The target is a YtkA-like domain-containing protein from Campylobacterales.

Target sequence: MKTLAKLLFVALLGAGTLHAAAFEKVANSNATHVTLTAEKPLTTGSNTIMLVIGDEKLSDAQVSIKVFMPAMPGMAHMEEMSEAKNLGGGKYETEVNFSMPGTWQMQILITPKEGKAIRVKTSFNI

Starting binder sequence: SLQAEREFRKLFRDFVRTQRRLLREYRRNPGDDEKREYIRQQMTNAGYYFEYMSRKIYAKYYLQ

Modelled complex:
Amino acid sequence: MKTLAKLLFVALLGAGTLHAAAFEKVANSNATHVTLTAEKPLTTGSNTIMLVIGDEKLSDAQVSIKVFMPAMPGMAHMEEMSEAKNLGGGKYETEVNFSMPGTWQMQILITPKEGKAIRVKTSFNI
Amino acid sequence: SLQAEREFRKLFRDFVRTQRRLLREYRRNPGDDEKREYIRQQMTNAGYYFEYMSRKIYAKYYLQ
């Protein structure tokens, strides 16, 4: 009986967790970690993305987002840019538009009030 | 439309050239899993770009 209860408990926790964070990815650059989340799976069109930056020195920064596809001969440069709203406490929110499906690159430019800007890179399949 | 057909033919030719080039690069890198995966991503993106631009050409000349 205890084994069945444990299995049911894990299944309930797993289902709830998946629903609460439909998309989650950690992007790293050296000691800087950015957690990206969204309430819905990422898709073409506009997506609301939350960014959490754990470094206290970056808790009050300007955060810019660029998404693009690498250039190739015969293909126009596909690029979208957005600024993230500072929610305080190292949390940021942005709207990102993906104009077509495929693998997109993302650059997150974090500019603190003092110190050097930090660039964090990651990629997504849309 | 003659103009739409010209734009589509160019798009198709560029797509075919890109895919042939990428396939050649893929075949030249046996055992390099990271590079082969990147090339596969580029080939997939080229396909999506072709579909996206095909729709844009159609909309430009046939939808107002």
């Amino acid at each position: 009986m205890k084994t069945l209860a444990k299995l049911l408990f894990v299944a309930l926790l797993g289902a709830g967790t998946l629903h609460a964070a439909a998309f989650e990815k950690v992007a790293n650059s050296n000691a800087t970690h950015v957690t990206l989340t969204a309430e819905k799976p990422l898709t073409t069109g506009s997506n609301t993305i939350m960014l959490v930056i754990g470094d206290e020195k970056l808790s009050d920064a300007q955060v810019s987002i660029k998404v693009f596809m690498p250039a190739m001969p015969g293909m126009a440069h596909m690029e979208e840019m957005s600024e993230a709203k500072n929610l305080g406490g190292g949390k940021y929110e942005t709207e990102v538009n993906f104009s077509m499906p495929g693998t997109w690159q993302m650059q997150i430019l974090i500019t603190p009030k003092e110190g050097k800007a930090i660039r964090v890179k990651t990629s997504f399949n849309i | 439309s003659l103009q739409a057909e010209r734009e589509f033919r160019k798009l198709f030719r560029d797509f075919v050239r890109t895919q042939r080039r990428l396939l050649r690069e893929y075949r030249r890198n046996p055992g390099d899993d990271e590079k082969r995966e990147y090339i596969r991503q580029q080939m997939t993106n080229a396909g999506y770009y072709f579909e996206y631009m095909s729709r844009k050409i159609y909309a430009k000349y046939y939808l107002q």

All structures and binding effects here are inferred by computation, not observed.

Is the binder's Arg17 to Glu mutant, in helix 1, predicted to gain or lose affinity?

Result: Likely neither. Neither side chain holds a steady contact with the target, which may explain why reversing the charge matters little. Arg17 stays.

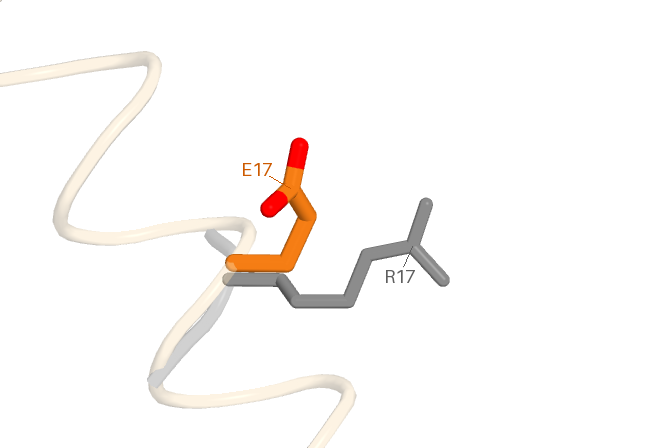
Arg17 to Glu, with no target residue close enough to draw; close-ups show the old side chain gray, the new orange and target residues blue. These views use one predicted model apiece and draw its polar contacts as dashes; the description keeps to bonds found in a majority of the models.

Is Tyr48 to Arg, in helix 2, likely to hurt the interaction?

Result: Yes, it is predicted to. Tyr48 lies against the target's loop residues Pro101 and Gly102, while the mutant's pose is uncertain. A flexible, charged chain probably covers them less well than a flat ring. Tyr48 stays.

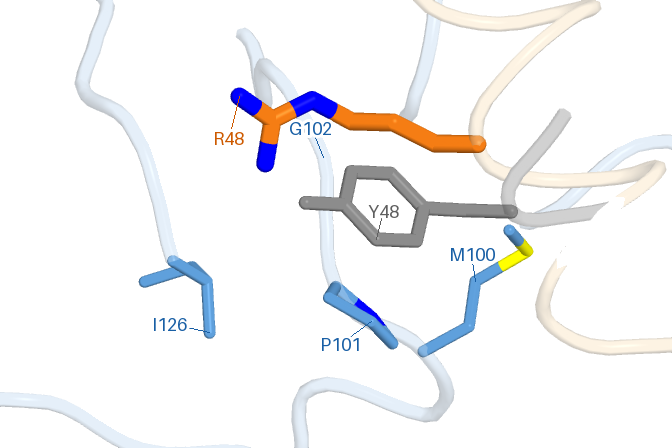
Tyr48 to Arg, with target Met100, Pro101, Gly102 and Ile126.

Is the Tyr49 to Phe mutant, in helix 2, expected to keep, gain or lose binding?

Result: Likely to keep it. Tyr49 nestles against target Met75, Ala76, Met78 and Met100 and hydrogen-bonds to Ala76's backbone. Phe retains the ring without the hydroxyl, suggesting the ring matters more, though the mutant cannot be placed reliably. Tyr49 stays.

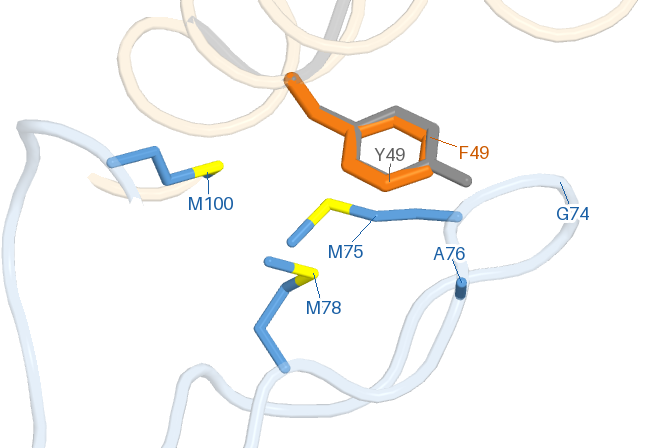
Tyr49 to Phe, with target Gly74, Met75, Ala76, Met78 and Met100.

Is Asn45 to Phe, in helix 2, predicted to raise or lower affinity?

Result: Predicted to lower it. Asn45 contacts the target's strand residues Met69 and Thr103, hydrogen-bonding to the latter's backbone. The mutant's pose is unresolved, but Phe is bulkier and its ring cannot make that bond. Asn45 stays.

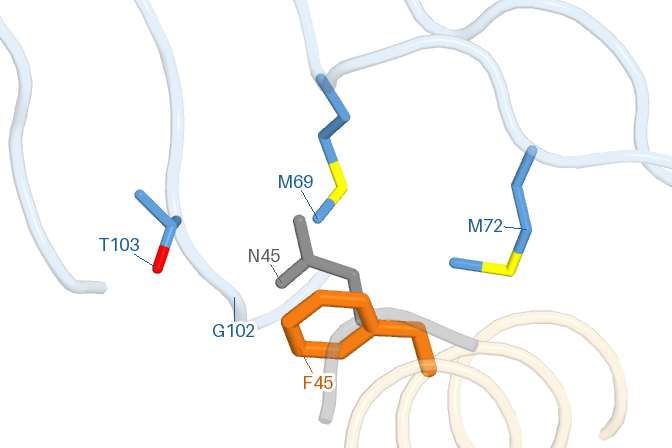
Asn45 to Phe, with target Met69, Met72, Gly102 and Thr103.

Would Tyr49 to Asp be expected to harm binding?

Result: Yes, it probably would. No dependable pose emerges, but a short, charged side chain seems a poor substitute for a ring among the target's greasy methionines, especially since Phe is tolerated. Tyr49 stays.

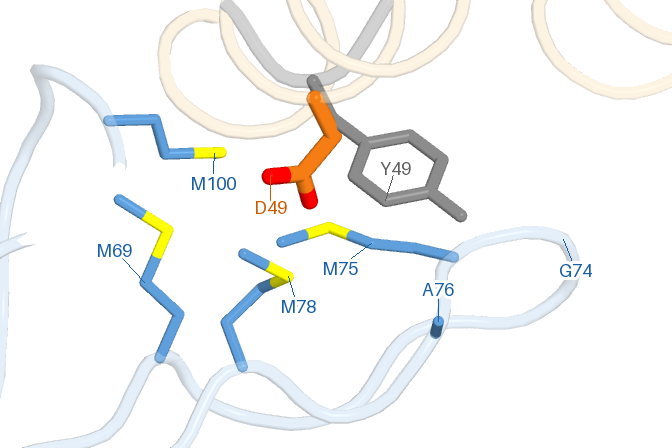
Tyr49 to Asp, overlaid on the earlier pose, with target Met69, Gly74, Met75, Ala76, Met78 and Met100.

Should the Tyr48 to Val mutant keep, gain or lose predicted binding?

Result: Expected to lose binding. Its placement is uncertain. With both Val and Arg faring worse, target Pro101 and Gly102 seem to favor a broad ring, and being nonpolar appears insufficient. Tyr48 stays.

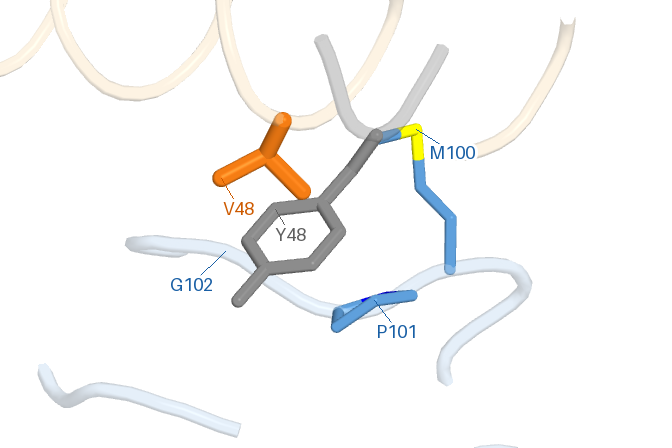
Tyr48 to Val, with target Met100, Pro101 and Gly102.

Is the Gln41 to Glu mutant, in helix 2, expected to gain or lose affinity?

Result: Likely neither; predicted affinity holds. Gln41 only grazes target Thr103. The similarly sized, negatively charged Glu rests against it more fully, with no evident benefit. The edit is not adopted here.

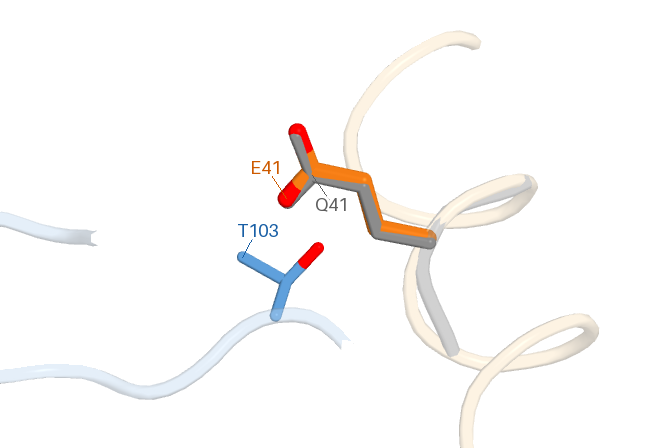
Gln41 to Glu, with target Thr103.

Is Arg21 to Tyr, in helix 1, likely to hurt the interaction?

Result: No, it is predicted to help. Arg21 brushes target Pro73, and Tyr makes no steady target contact in this model, so the contacts do not explain the gain. This mutant becomes the best design so far.

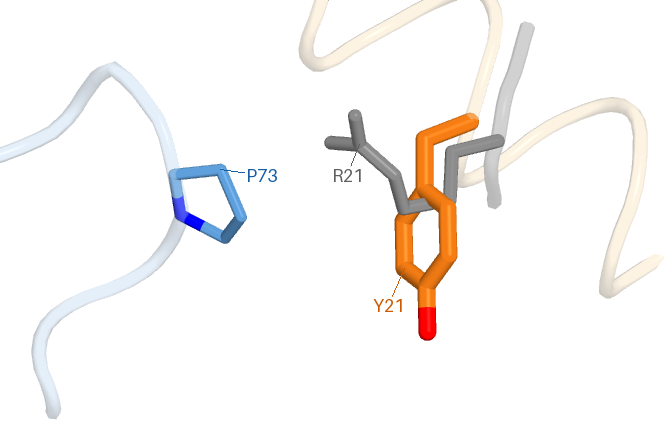
Arg21 to Tyr, with target Pro73.

With Tyr21 in place, is Gln42 to Phe, in helix 2, expected to keep, gain or lose binding?

Result: Predicted to lose binding. Gln42 leans on target Met72. Although aromatic rings often suit methionine, a rigid one may not fit here; the mutant's uncertain pose leaves this open. Gln42 stays.

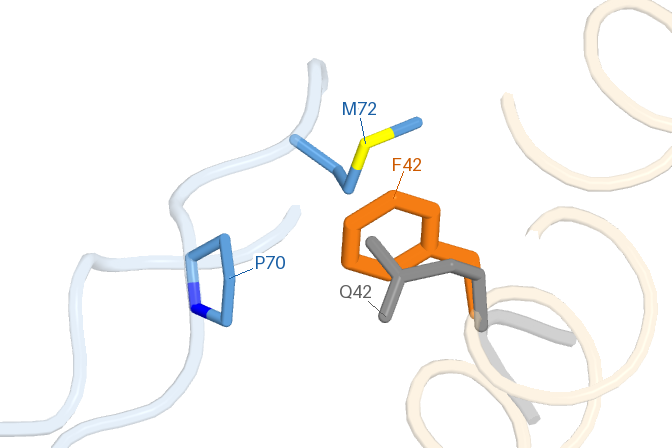
Gln42 to Phe, with target Pro70 and Met72.

Is Asn45 to Ile expected to raise or lower affinity?

Result: Expected to lower it sharply. In the best design so far, Asn45 touches target Met69 and still bonds to Thr103's backbone. The mutant has no reliable pose, but Ile, like Phe, lacks a polar group, suggesting that this hydrogen bond matters. Asn45 stays.

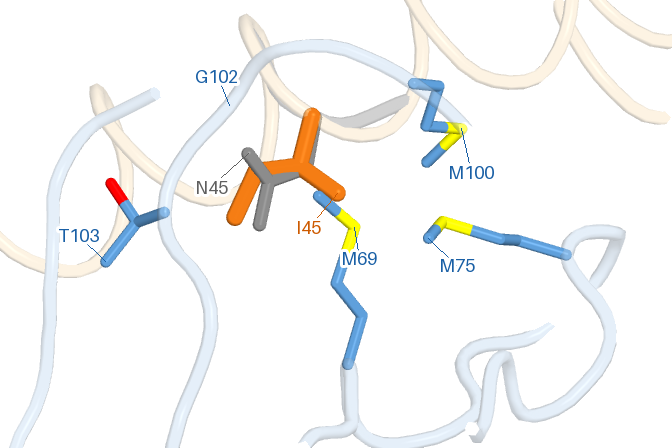
Asn45 to Ile, overlaid on the earlier pose, with target Met69, Met75, Met100, Gly102 and Thr103.

Would Tyr52 to Arg, in helix 2, be expected to harm binding?

Result: Yes, it likely would. Tyr52 covers target Met78, Ser99 and Met100. Where Arg would sit is unclear, but its charged tip plausibly suits this largely nonpolar patch less than a ring does. Tyr52 stays.

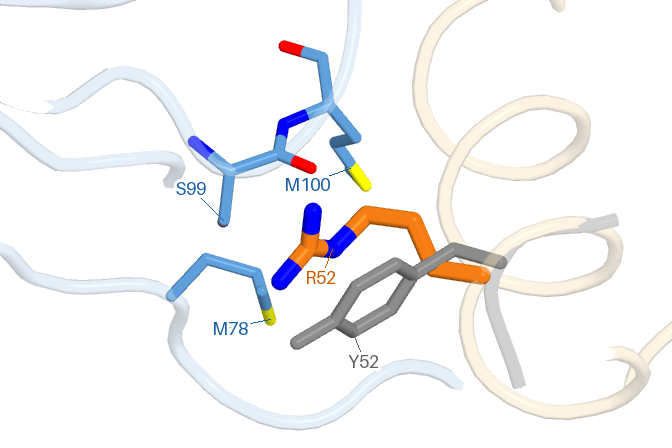
Tyr52 to Arg, overlaid on the earlier pose, with target Met78, Ser99 and Met100.

Should the Tyr52 to Asp mutant keep, gain or lose predicted binding?

Result: Likely to lose a great deal. This pose is also uncertain. Either charge fares badly, and Asp may fare worse because it lacks the long carbon chain with which Arg could partly cover the target's methionines. Tyr52 stays.

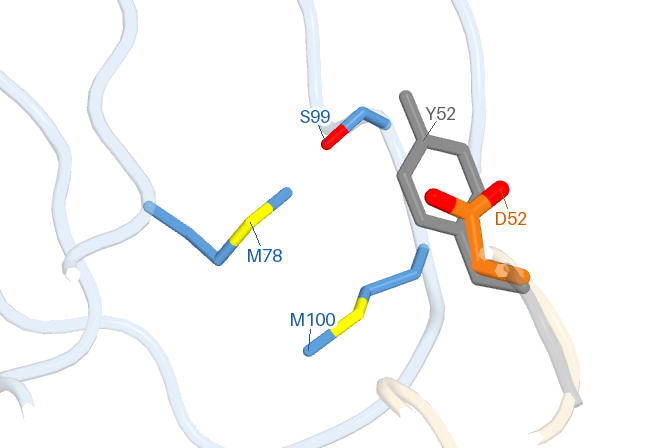
Tyr52 to Asp, overlaid on the earlier pose, with target Met78, Ser99 and Met100.

Is Gln41 to Glu, now alongside Tyr21, predicted to gain or lose affinity?

Result: Predicted to gain affinity. Both Gln and Glu only skim target Thr103, so the contacts offer no explanation. The same edit was neutral earlier, so its benefit may depend on context. The best design so far now carries Tyr21 and Glu41.

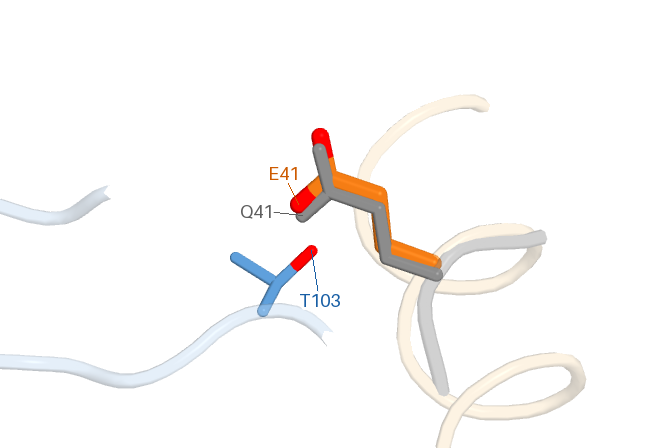
Gln41 to Glu, with target Thr103.

Is Ala46 to Val, in helix 2, likely to hurt the interaction?

Result: Yes, it is expected to hurt. Both side chains make only glancing contact with target Met75. Binder Tyr49 gains contact with target Ala76, but Tyr21 loses a contact with target Pro73 that it has in the best design so far. The added bulk may shift how the loop sits. Ala46 stays.

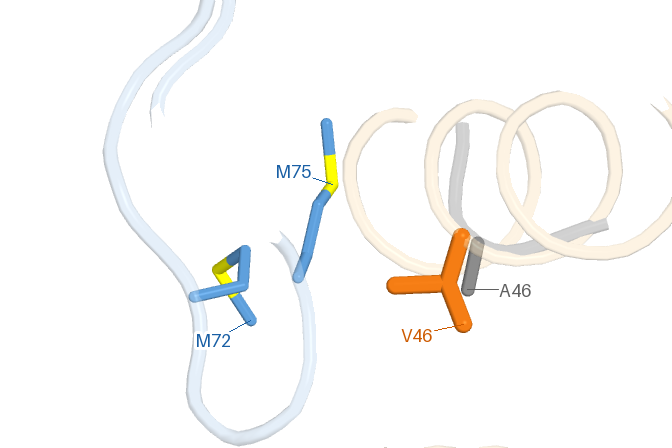
Ala46 to Val, with the old binder overlaid on the new pose, and target Met72 and Met75.

Is the Ala46 to Ile mutant expected to keep, gain or lose binding?

Result: Likely to lose heavily. Ile presses against target Met72 and Met75, but helix 1 pays for it: Asp14, Thr18 and Tyr21 lose their contacts with target Gly74, Met72 and Pro73, respectively. The penalty grows from Val to Ile, suggesting that bulk here pushes the loop away from helix 1. Ala46 stays.

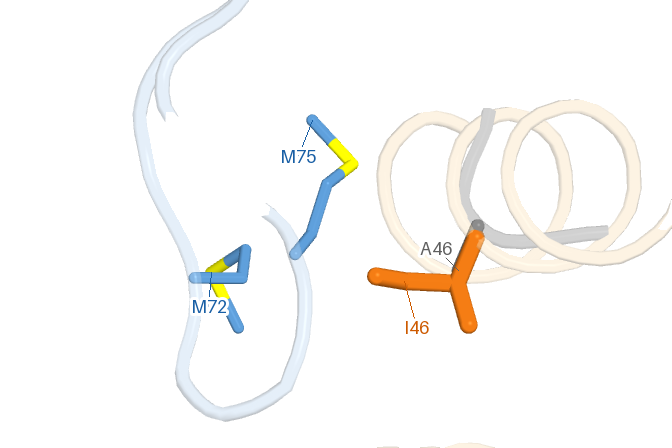
Ala46 to Ile, with target Met72 and Met75.

Is Thr18 to Ser, in helix 1, predicted to raise or lower affinity?

Result: Predicted to raise it greatly. Thr18 touches target Met72 and hydrogen-bonds to Pro73's backbone; Ser trades these for contact with Gly74. Meanwhile, binder Asn45 gains contact with target Met75, and Tyr49 with Ala76. Removing a methyl group may let the loop settle closer, outweighing the lost bond. The edit is kept.

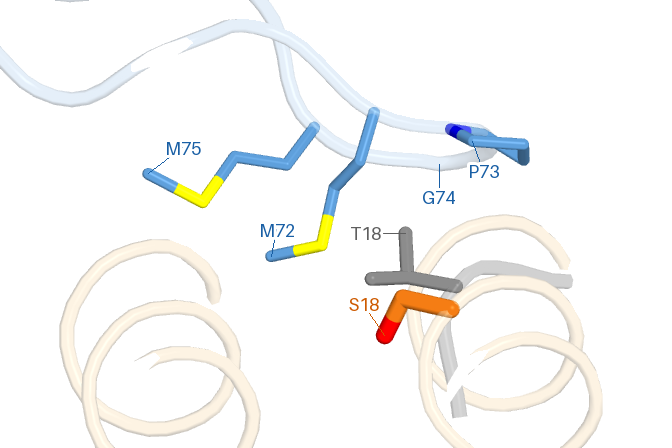
Thr18 to Ser, with target Met72, Pro73, Gly74 and Met75.

The best design overall combines Thr18 to Ser, Arg21 to Tyr and Gln41 to Glu. It has a confidently modelled interface and is predicted to bind far better than the starting design.

Final binder sequence: SLQAEREFRKLFRDFVRSQRYLLREYRRNPGDDEKREYIREQMTNAGYYFEYMSRKIYAKYYLQ

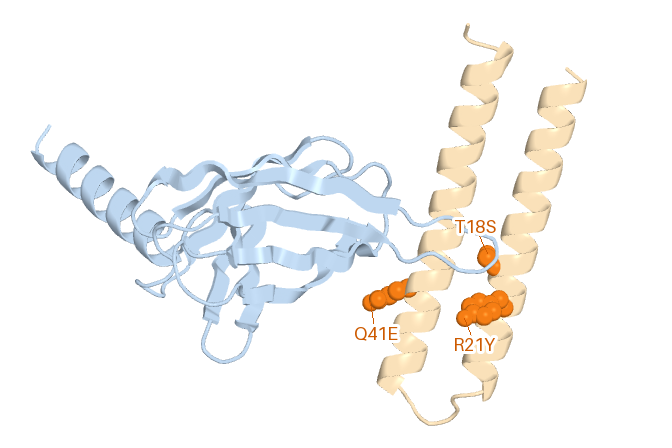
The final complex, with the target pale blue, the binder pale orange and side chains that differ from the start as orange spheres.

Against this methionine-rich target, the predictions favor aromatic rings along the binder's helix 2: Tyr48 over target Pro101 and Gly102, Tyr49 against Met75, Ala76, Met78 and Met100, and Tyr52 over Met78, Ser99 and Met100. Phe appears acceptable at 49. They also favor polar Asn45 bonding to the target's Thr103 backbone, Gln42 beside Met72 and, tentatively, Glu41 beside Thr103.

Around the target loop from Met72 to Met75, they favor small side chains at binder positions 18 and 46, Ser and Ala respectively, which seem to leave it room. In the final model, Tyr21 and Arg17 meet target Pro73, Asp14 and Ser18 meet Gly74, and Leu22 meets Met72. The predictions argue against replacing the helix 2 rings with charged or small residues, putting large nonpolar groups at 42 or 45, and adding bulk at 46, even when that bulk makes new contacts.